Side-chain replacements in a nanobody against sporulation protein YabP

The target was sporulation protein YabP from Bacillota: MPMQDDKNTVKKVHNIILEDRRSLTVSGVSDVDSFDEQTVMLYTELGELTIRGTDLHMNKLNVETGDVSIEGNISSLSYQDEVPRGSGGFMGRLFR

The starting nanobody, numbered sequentially along its chain, was: EVQLAESGGGLVEPGGSLRLSCAASGRIKSIYVMGWGRQAPGKQRELVATIGRRGRTNYVDSVKGRFTISRDNAKNTVYLQMNSLKPEDTAVYYCNALTETYDGDAEESWGQGTQVTVSS

Modelled complex:
């Protein structure tokens, strides 16, 4: 029995399961930034995940669990990291 | 259940402008992505522009620099400002939304469409 805190405040684990390049399950998703039949952009705590392909469609989206299910022909998955906090302001200075 | 109501279509000369609006209503827990698709006669529907809750926008290459999507989250409304219109932009424009139901399922909804005609 949890002694004090039975609320689920723990960060969801981020996993990707890709089967046959057609069925994609992603966990730890906090938002969907963009969606169309060729590109899906998901916000995760580990970065923005871009999924590219054809005939992409989302079958399931559950914000409470952070699970997303995508079907289609998947050609690539890539992450986009945020600029590190310590260097973000310096880029602005360099160009001025 | 989500209803999407488009407005702002019409007839315009090449080089002209139109602004489309779409309001979402109904029983909606969250709206993640709003957007616009279009279907020209004899062609497959294509998604034109999308905007996420945090303002992330995406455009099909053929409209970049000419179309601007925006959204008002308080009004559950998405807009498409269409400038420098060309005859190839002629299509029925459909509002699109990716929503979360109160059951946690994803639903993709499309409006009835509004005709945009660019005369040439």
């Amino acid at each position: 029995m949890p002694m004090q805190d039975d609320k689920n405040t723990v960060k969801k684990v981020h996993n990707i399961i890709l089967e046959d390049r057609r069925s994609l399950t992603v966990s730890g998703v906090s938002d969907v930034d963009s969606f169309d039949e060729q590109t899906v952009m998901l916000y995760t705590e580990l970065g923005e995940l871009t999924i590219r392909g054809t005939d992409l469609h989302m079958n399931k989206l559950n914000v409470e669990t952070g699970d997303v299910s995508i079907e289609g022909n998947i050609s690539s998955l890539s992450y986009q990291d945020e600029v590190p906090r310590g260097s973000g302001g310096f880029m602005g200075r360099l160009f001025r | 259940e989500v209803q999407l109501a488009e407005s702002g279509g019409g007839l315009v000369e090449p080089g002209g402008s139109l602004r489309l609006s779409c309001a979402a209503s109904g029983r909606i827990k969250s709206i993640y992505v709003m957007g616009w698709g279009r279907q020209a006669p004899g062609k497959q529907r294509e998604l034109v522009a999308t905007i996420g809750r945090r303002g992330r926008t995406n455009y099909v290459d053929s409209v970049k620099g000419r179309f601007t999507i925006s959204r008002d989250n308080a009004k559950n409304t998405v807009y498409l400002q269409m400038n420098s219109l060309k005859p190839e932009d002629t299509a029925v424009y459909y509002c699109n939304a990716l929503t979360e139901t109160y059951d946690g399922d994803a639903e993709e909804s499309w409006g009835q469409g509004t005709q945009v005609t660019v005369s040439s």

All structures and changes in binding described here were predicted computationally, and none was measured at the bench.

1. Variant D105S behaved in the prediction as a poorer binder than the reference, the best design so far, which at this point was the starting nanobody. The replacement removed a negative charge from CDR3 and left a small hydroxyl side chain. Neither version could be placed on the target with confidence, so no particular contact accounted for the loss, and Asp105 stayed.

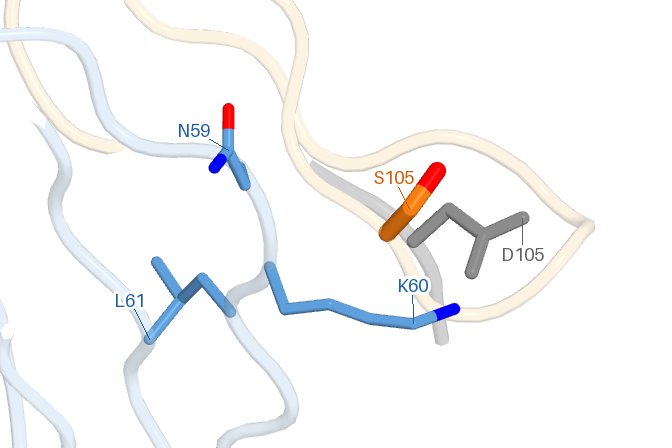
D105S is shown with target Asn59, Lys60 and Leu61, with the old side chain gray, the new one orange and target residues blue, as in all the close-ups. Each close-up shows one of several predicted models, with close polar atoms joined by dashes; the description keeps to bonds found in a majority of the models.

2. When V33H was introduced into the reference, predicted binding weakened. This CDR1 replacement put a larger, polar ring where a compact hydrophobic branch had been. The docking was uncertain before and after, leaving the cause open, and the binder kept its valine.

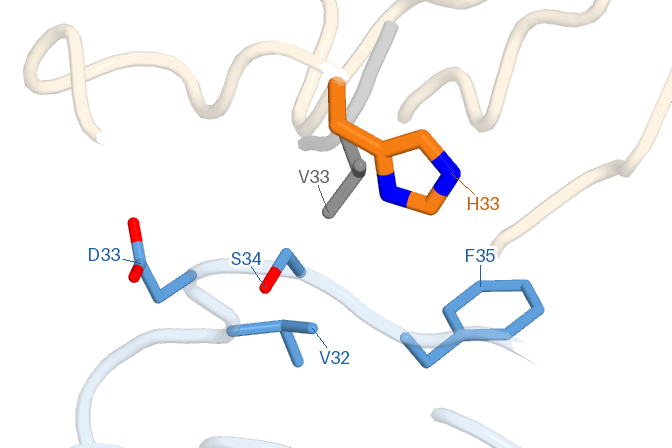
V33H is shown with target Val32, Asp33, Ser34 and Phe35.

3. With R54Y, computed binding went down. Tyrosine offered CDR2 an aromatic face and a hydroxyl in exchange for the reach and positive charge of arginine. There was no dependable model of either complex to show which difference mattered, and Arg54 was retained.

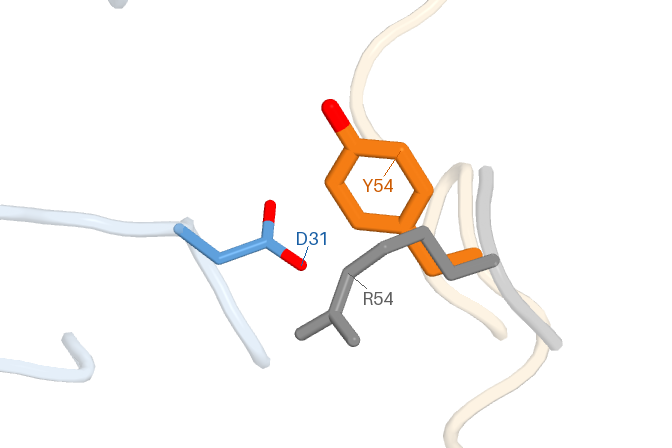
R54Y is shown with target Asp31, the old binder overlaid on the new pose.

4. G104F left predicted binding essentially where it was. The reference had no reliable placement, whereas in the variant the new CDR3 ring lay against Val63 and Glu64, in a loop of the target. A bulky side chain could apparently be accommodated there, but its contacts brought no net advantage, and the round ended with Gly104 still in place.

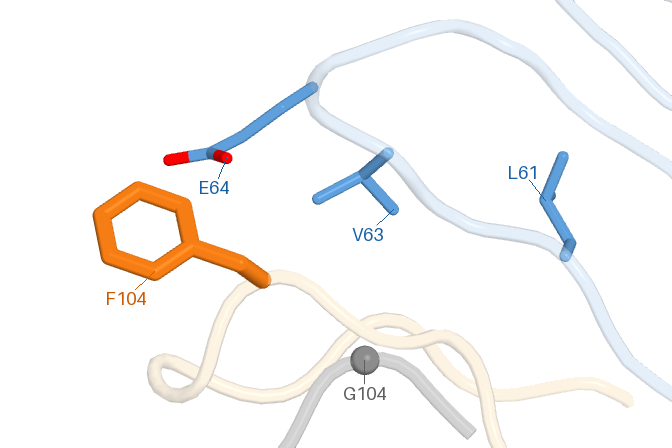
G104F is shown with target Leu61, Val63 and Glu64.

5. The next variant, G52R, underperformed the reference in the calculation. It added a long, charged side chain to CDR2 where there had been none. Crowding or a change in loop shape was conceivable, but neither binder docked convincingly enough to tell. The glycine was kept.

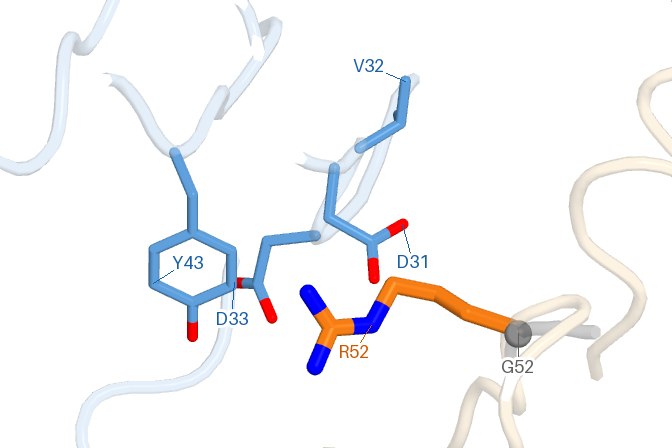
G52R is shown with target Asp31, Val32, Asp33 and Tyr43, the old binder superimposed on the new pose.

6. The G104P variant was predicted to bind less tightly than the reference. No trustworthy pose emerged for either. Since phenylalanine had been tolerated at this CDR3 position, the trouble may have been proline's constrained backbone and missing amide hydrogen more than its bulk. It was not carried forward.

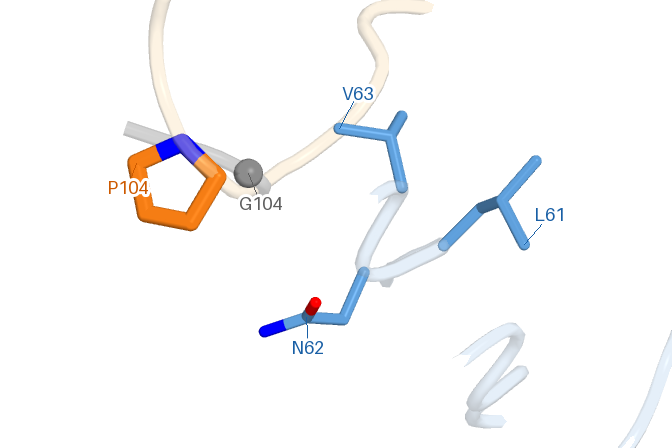
G104P is shown with target Leu61, Asn62 and Val63.

7. Variant Y32F behaved as a weaker binder in the model. This conservative CDR1 replacement kept the aromatic ring and removed only its hydroxyl. The binding mode remained unresolved, so the loss could not be traced to a hydrogen bond or any other contact. The reference kept Tyr32.

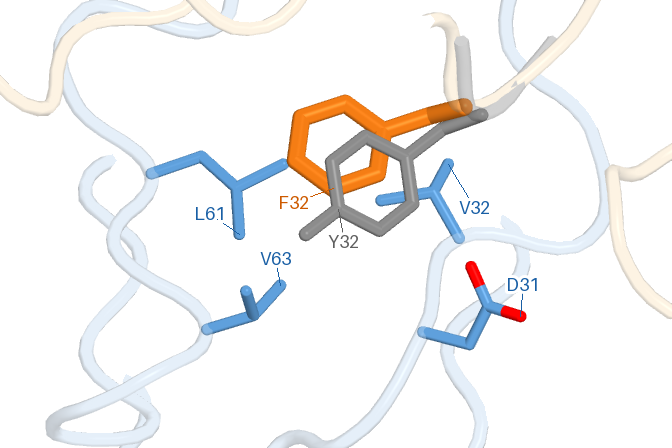
Y32F is shown with target Asp31, Val32, Leu61 and Val63.

8. When R54S was introduced, computed binding to the target fell. Serine took away both the charge and most of the length of this CDR2 side chain. Again there was no reliable interface to inspect, but a small polar residue had served no better as a substitute than an aromatic one, and the arginine stayed.

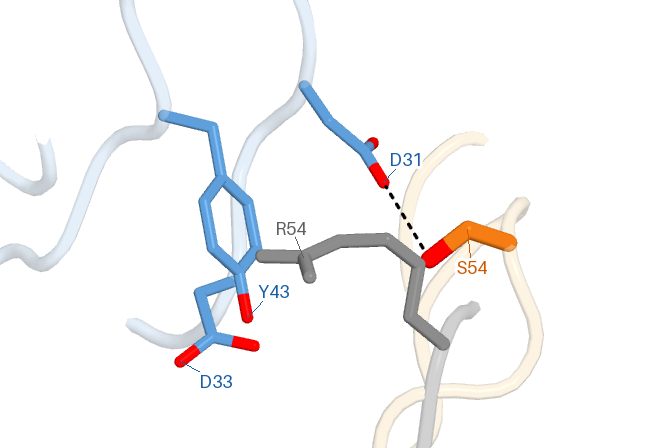
R54S is shown with target Asp31, Asp33 and Tyr43.

9. With R56G, predicted binding dropped. The replacement stripped a CDR2 side chain away entirely and would be expected to loosen the backbone. With both poses uncertain, the effects of lost charge, lost bulk and added flexibility could not be separated. The variant was set aside.

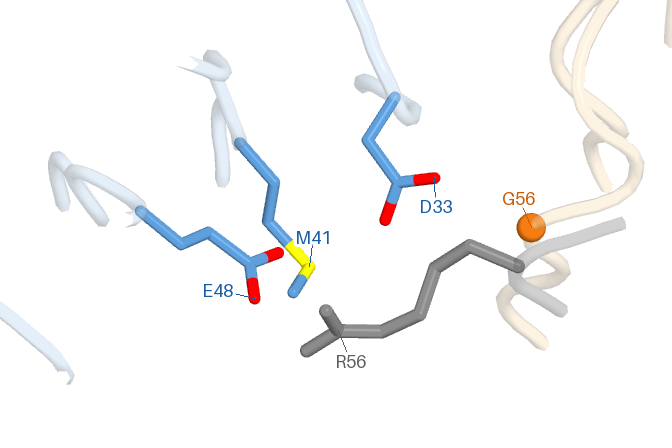
R56G is shown with target Asp33, Met41 and Glu48.

10. R54H pushed modelled binding downward. Histidine is shorter than arginine and mostly uncharged at neutral pH. Neither complex was well defined, but tyrosine, serine and histidine had now all fallen short, which suggested that this CDR2 position needed a long, positively charged side chain. The starting nanobody remained the reference.

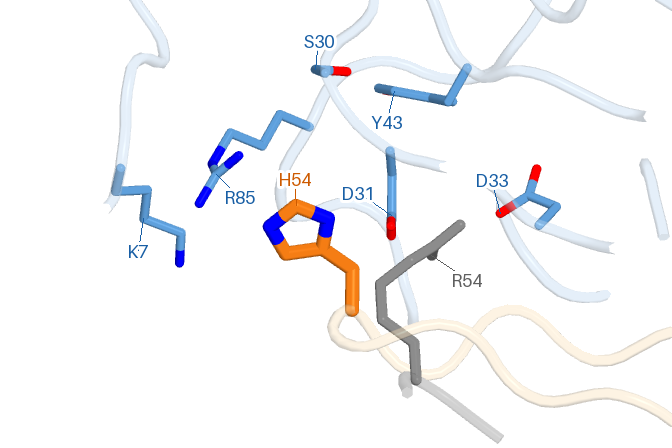
R54H is shown with target Lys7, Ser30, Asp31, Asp33, Tyr43 and Arg85.

11. The Y32Q variant outperformed the reference by a wide margin in the prediction. Where the tyrosine version had no settled position on the target, the new CDR1 residue Gln32 packed against target Val32 and Leu61 and made a hydrogen bond to the backbone of that valine. Glutamine can lay its methylenes on a hydrophobic surface while offering its amide to the edge of a strand. Given the result with phenylalanine, a slim, flexible, polar side chain seemed to suit this spot better than a ring. Y32Q became the reference.

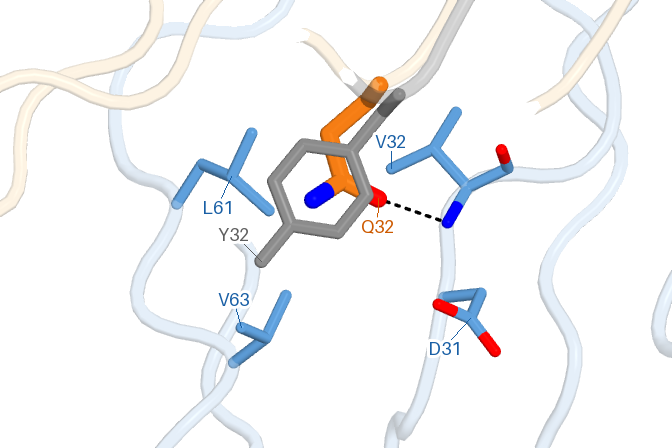
Y32Q is shown with target Asp31, Val32, Leu61 and Val63.

12. The R53E variant was predicted to bind far less tightly than the reference. Arg53, in CDR2, had formed a salt bridge with target Asp31, and with glutamate in its place the nanobody could no longer be docked with confidence. The likely reason was that reversing the charge both broke the pair and brought like charges together. Arg53 was kept.

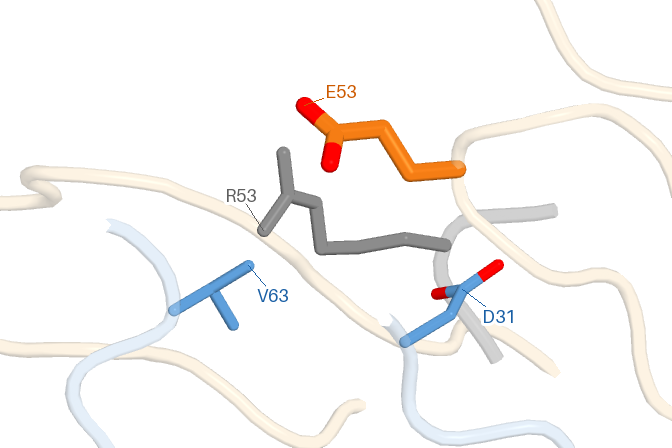
R53E is shown with target Asp31 and Val63.

13. Variant E100Q behaved as an improved binder in the model. Glu100, in CDR3, had packed on target Leu61 and hydrogen-bonded to the backbone of Val63. Gln100 preserved both interactions, added packing on target Asn62 and made a hydrogen bond to Glu64. Exchanging a carboxylate for an amide plausibly turned an unfavorable neighbor of that glutamate into a partner. The rest of the interface also adjusted: binder Arg54 moved its salt bridge from target Asp31 to Asp33, binder Arg56 lost its bridge to Asp33, and binder Gln32 lost its hydrogen bond to the target backbone. That last bond was thus apparently dispensable. The reference became Y32Q+E100Q.

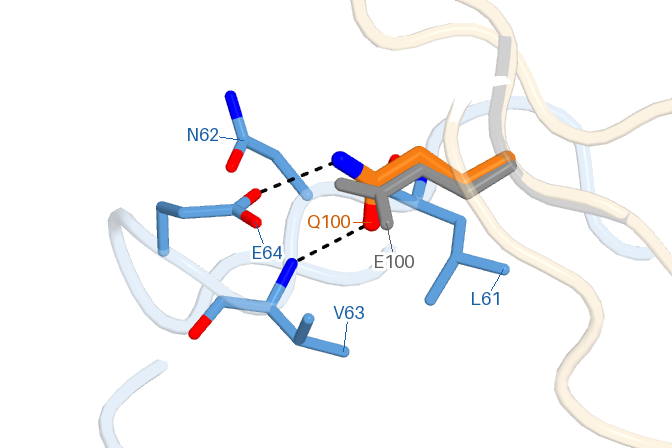
E100Q is shown with target Leu61, Asn62, Val63 and Glu64.

14. When R56F was introduced into the reference, predicted binding improved. Arg56 had lain against target Asp33 and Met41 and formed a salt bridge with Glu48. Phe56 kept the packing, and the neighboring CDR2 residue Arg54 took over the pairing with Glu48. In CDR3, Leu98 meanwhile traded contact with target Val32 for Leu61. Taken with the earlier loss on going to glycine, this suggested that position 56 needed bulk more than charge, and a ring is a good partner for methionine. R56F was carried forward.

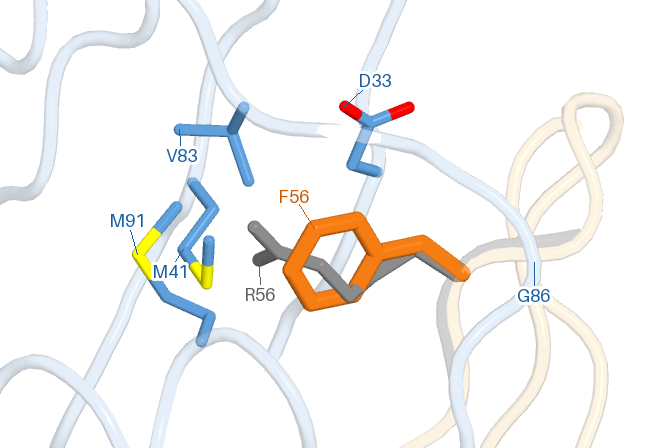
R56F is shown with target Asp33, Met41, Val83, Gly86 and Met91, the old binder overlaid on the new pose.

15. With E108W, computed binding went up. Glu108, in CDR3, had only grazed target Phe35, whereas Trp108 spread across Phe35, Asp36 and Glu37, where the strand runs into a loop. Binder Leu98 also regained its contact with target Val32. The indole probably helped by covering more surface, and removing a negative charge beside acidic residues may have contributed as well. The reference was now Y32Q+R56F+E100Q+E108W.

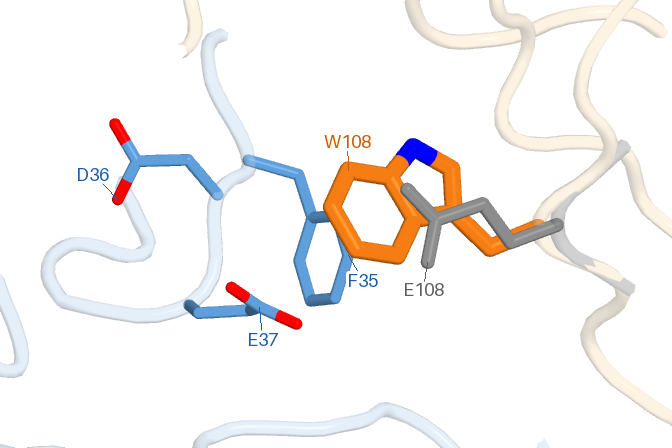
E108W is shown with target Phe35, Asp36 and Glu37.

16. F56Y moved predicted binding in neither direction to any real extent. In the reference, Phe56 rested on target Asp33, Ser34 and Met41. Tyr56 stayed on Asp33 but exchanged the others for Val83, and its hydroxyl found no hydrogen bond with the target. Either ring seemed acceptable at this CDR2 position, so the contact with Met41 was apparently replaceable. Phe56 was retained.

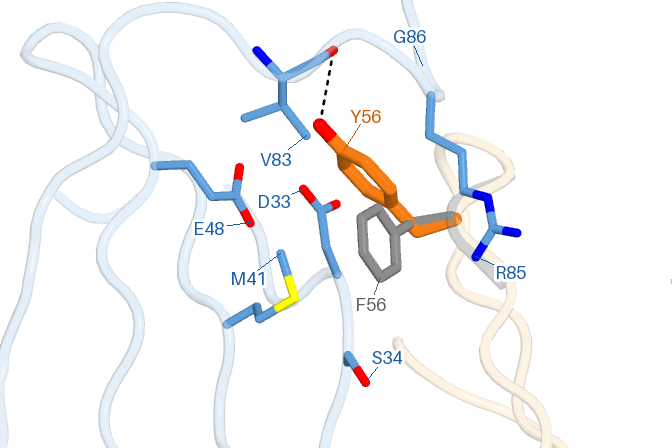
F56Y is shown with target Asp33, Ser34, Met41, Glu48, Val83, Arg85 and Gly86.

17. The L98I variant underperformed the reference in the calculation. Leu98, in CDR3, had sat in a hydrophobic patch formed by target Val32, Phe35, Met58 and Leu61, but Ile98 reached only Phe35. Binder Ala106 also shifted from target Leu61 to Lys60. The isomers are equally large, but isoleucine branches closer to the backbone, so the loss most likely reflected a poorer fit to the patch. The leucine stayed.

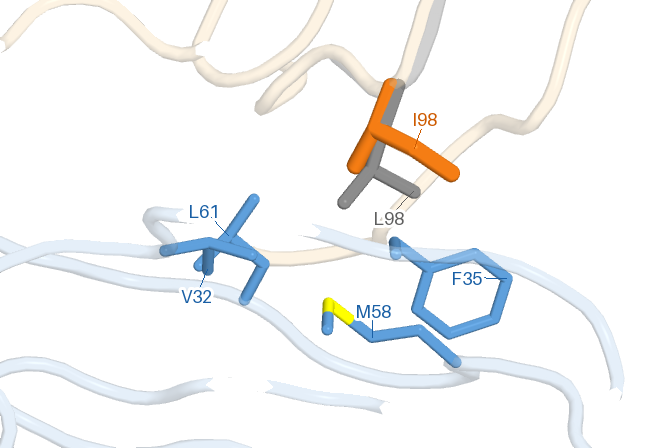
L98I is shown with target Val32, Phe35, Met58 and Leu61.

18. The D105K variant was predicted to bind about as tightly as the reference. Asp105 had formed a salt bridge with target Lys60, while Lys105 only brushed Asn59, Lys60 and Leu61, and binder Ala106 lost its packing on Asn59. That a charge reversal cost so little suggested that this CDR3 salt bridge contributed little overall. Serine had been unfavorable here, though in the starting nanobody, and the contacts did not explain the difference. Asp105 was kept.

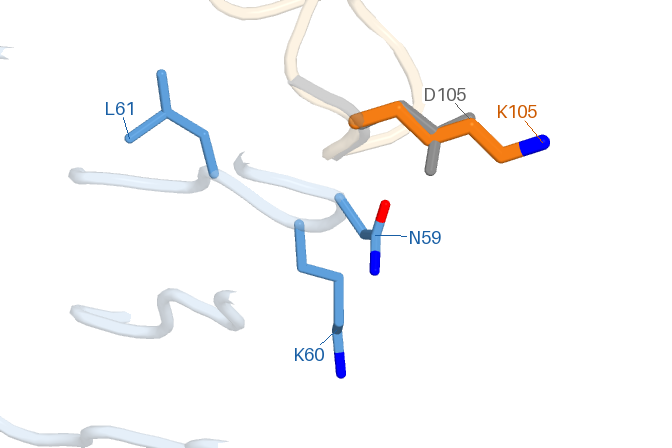
D105K is shown with target Asn59, Lys60 and Leu61.

The best design overall was Y32Q+R56F+E100Q+E108W, which had a confidently modelled interface and was predicted to bind far better than the starting nanobody.

Its sequence was: EVQLAESGGGLVEPGGSLRLSCAASGRIKSIQVMGWGRQAPGKQRELVATIGRRGFTNYVDSVKGRFTISRDNAKNTVYLQMNSLKPEDTAVYYCNALTQTYDGDAEWSWGQGTQVTVSS

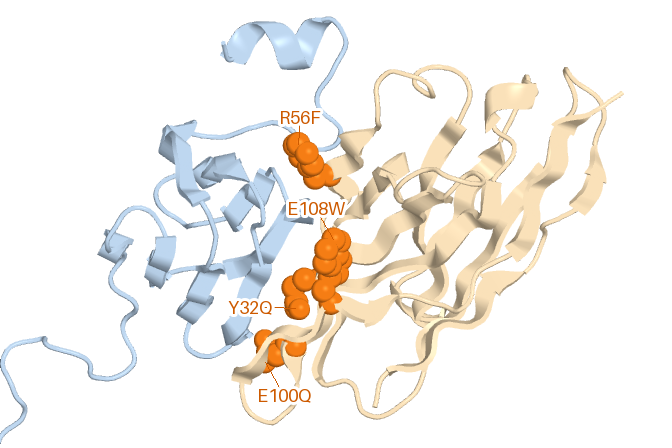
The whole final complex is shown with the target pale blue, the binder pale orange and the side chains that differ from the start as orange spheres.

The predictions favored a binder that covered the hydrophobic strand residues of YabP, namely Val32, Phe35, Met58 and Leu61, with well-fitting side chains. Leucine at binder position 98 spanned this patch, and glutamine at 32, the source of the largest gain, packed against it, as did Val33 and Ala106. Alongside, the models preferred tryptophan at 108 over target Phe35, Asp36 and Glu37, an aromatic ring at 56 against target Asp33, and a neutral amide at 100 beside target Val63 and Glu64. Framework Leu47 added contact with target Asp36.

They also favored long, positive side chains facing the target's acidic residues: binder Arg53 paired with Asp31, and binder Arg54 with Asp33 and Glu48 while packing on Tyr43. The CDR3 backbone completed the site, with Gly104 and Ala106 hydrogen-bonded to the main chain of target Leu61 and Asn59, respectively. The salt bridge from binder Asp105 to target Lys60 appeared optional.

The clearest things to avoid, according to the predictions, were acidic side chains at binder positions 53, 100 and 108, all near target carboxylates, tyrosine or phenylalanine at 32, and isoleucine at 98. Histidine at 33, arginine at 52, tyrosine, serine or histidine at 54, glycine at 56, proline at 104 and serine at 105 were also disfavored, although these were tried only in the starting nanobody, whose pose was uncertain.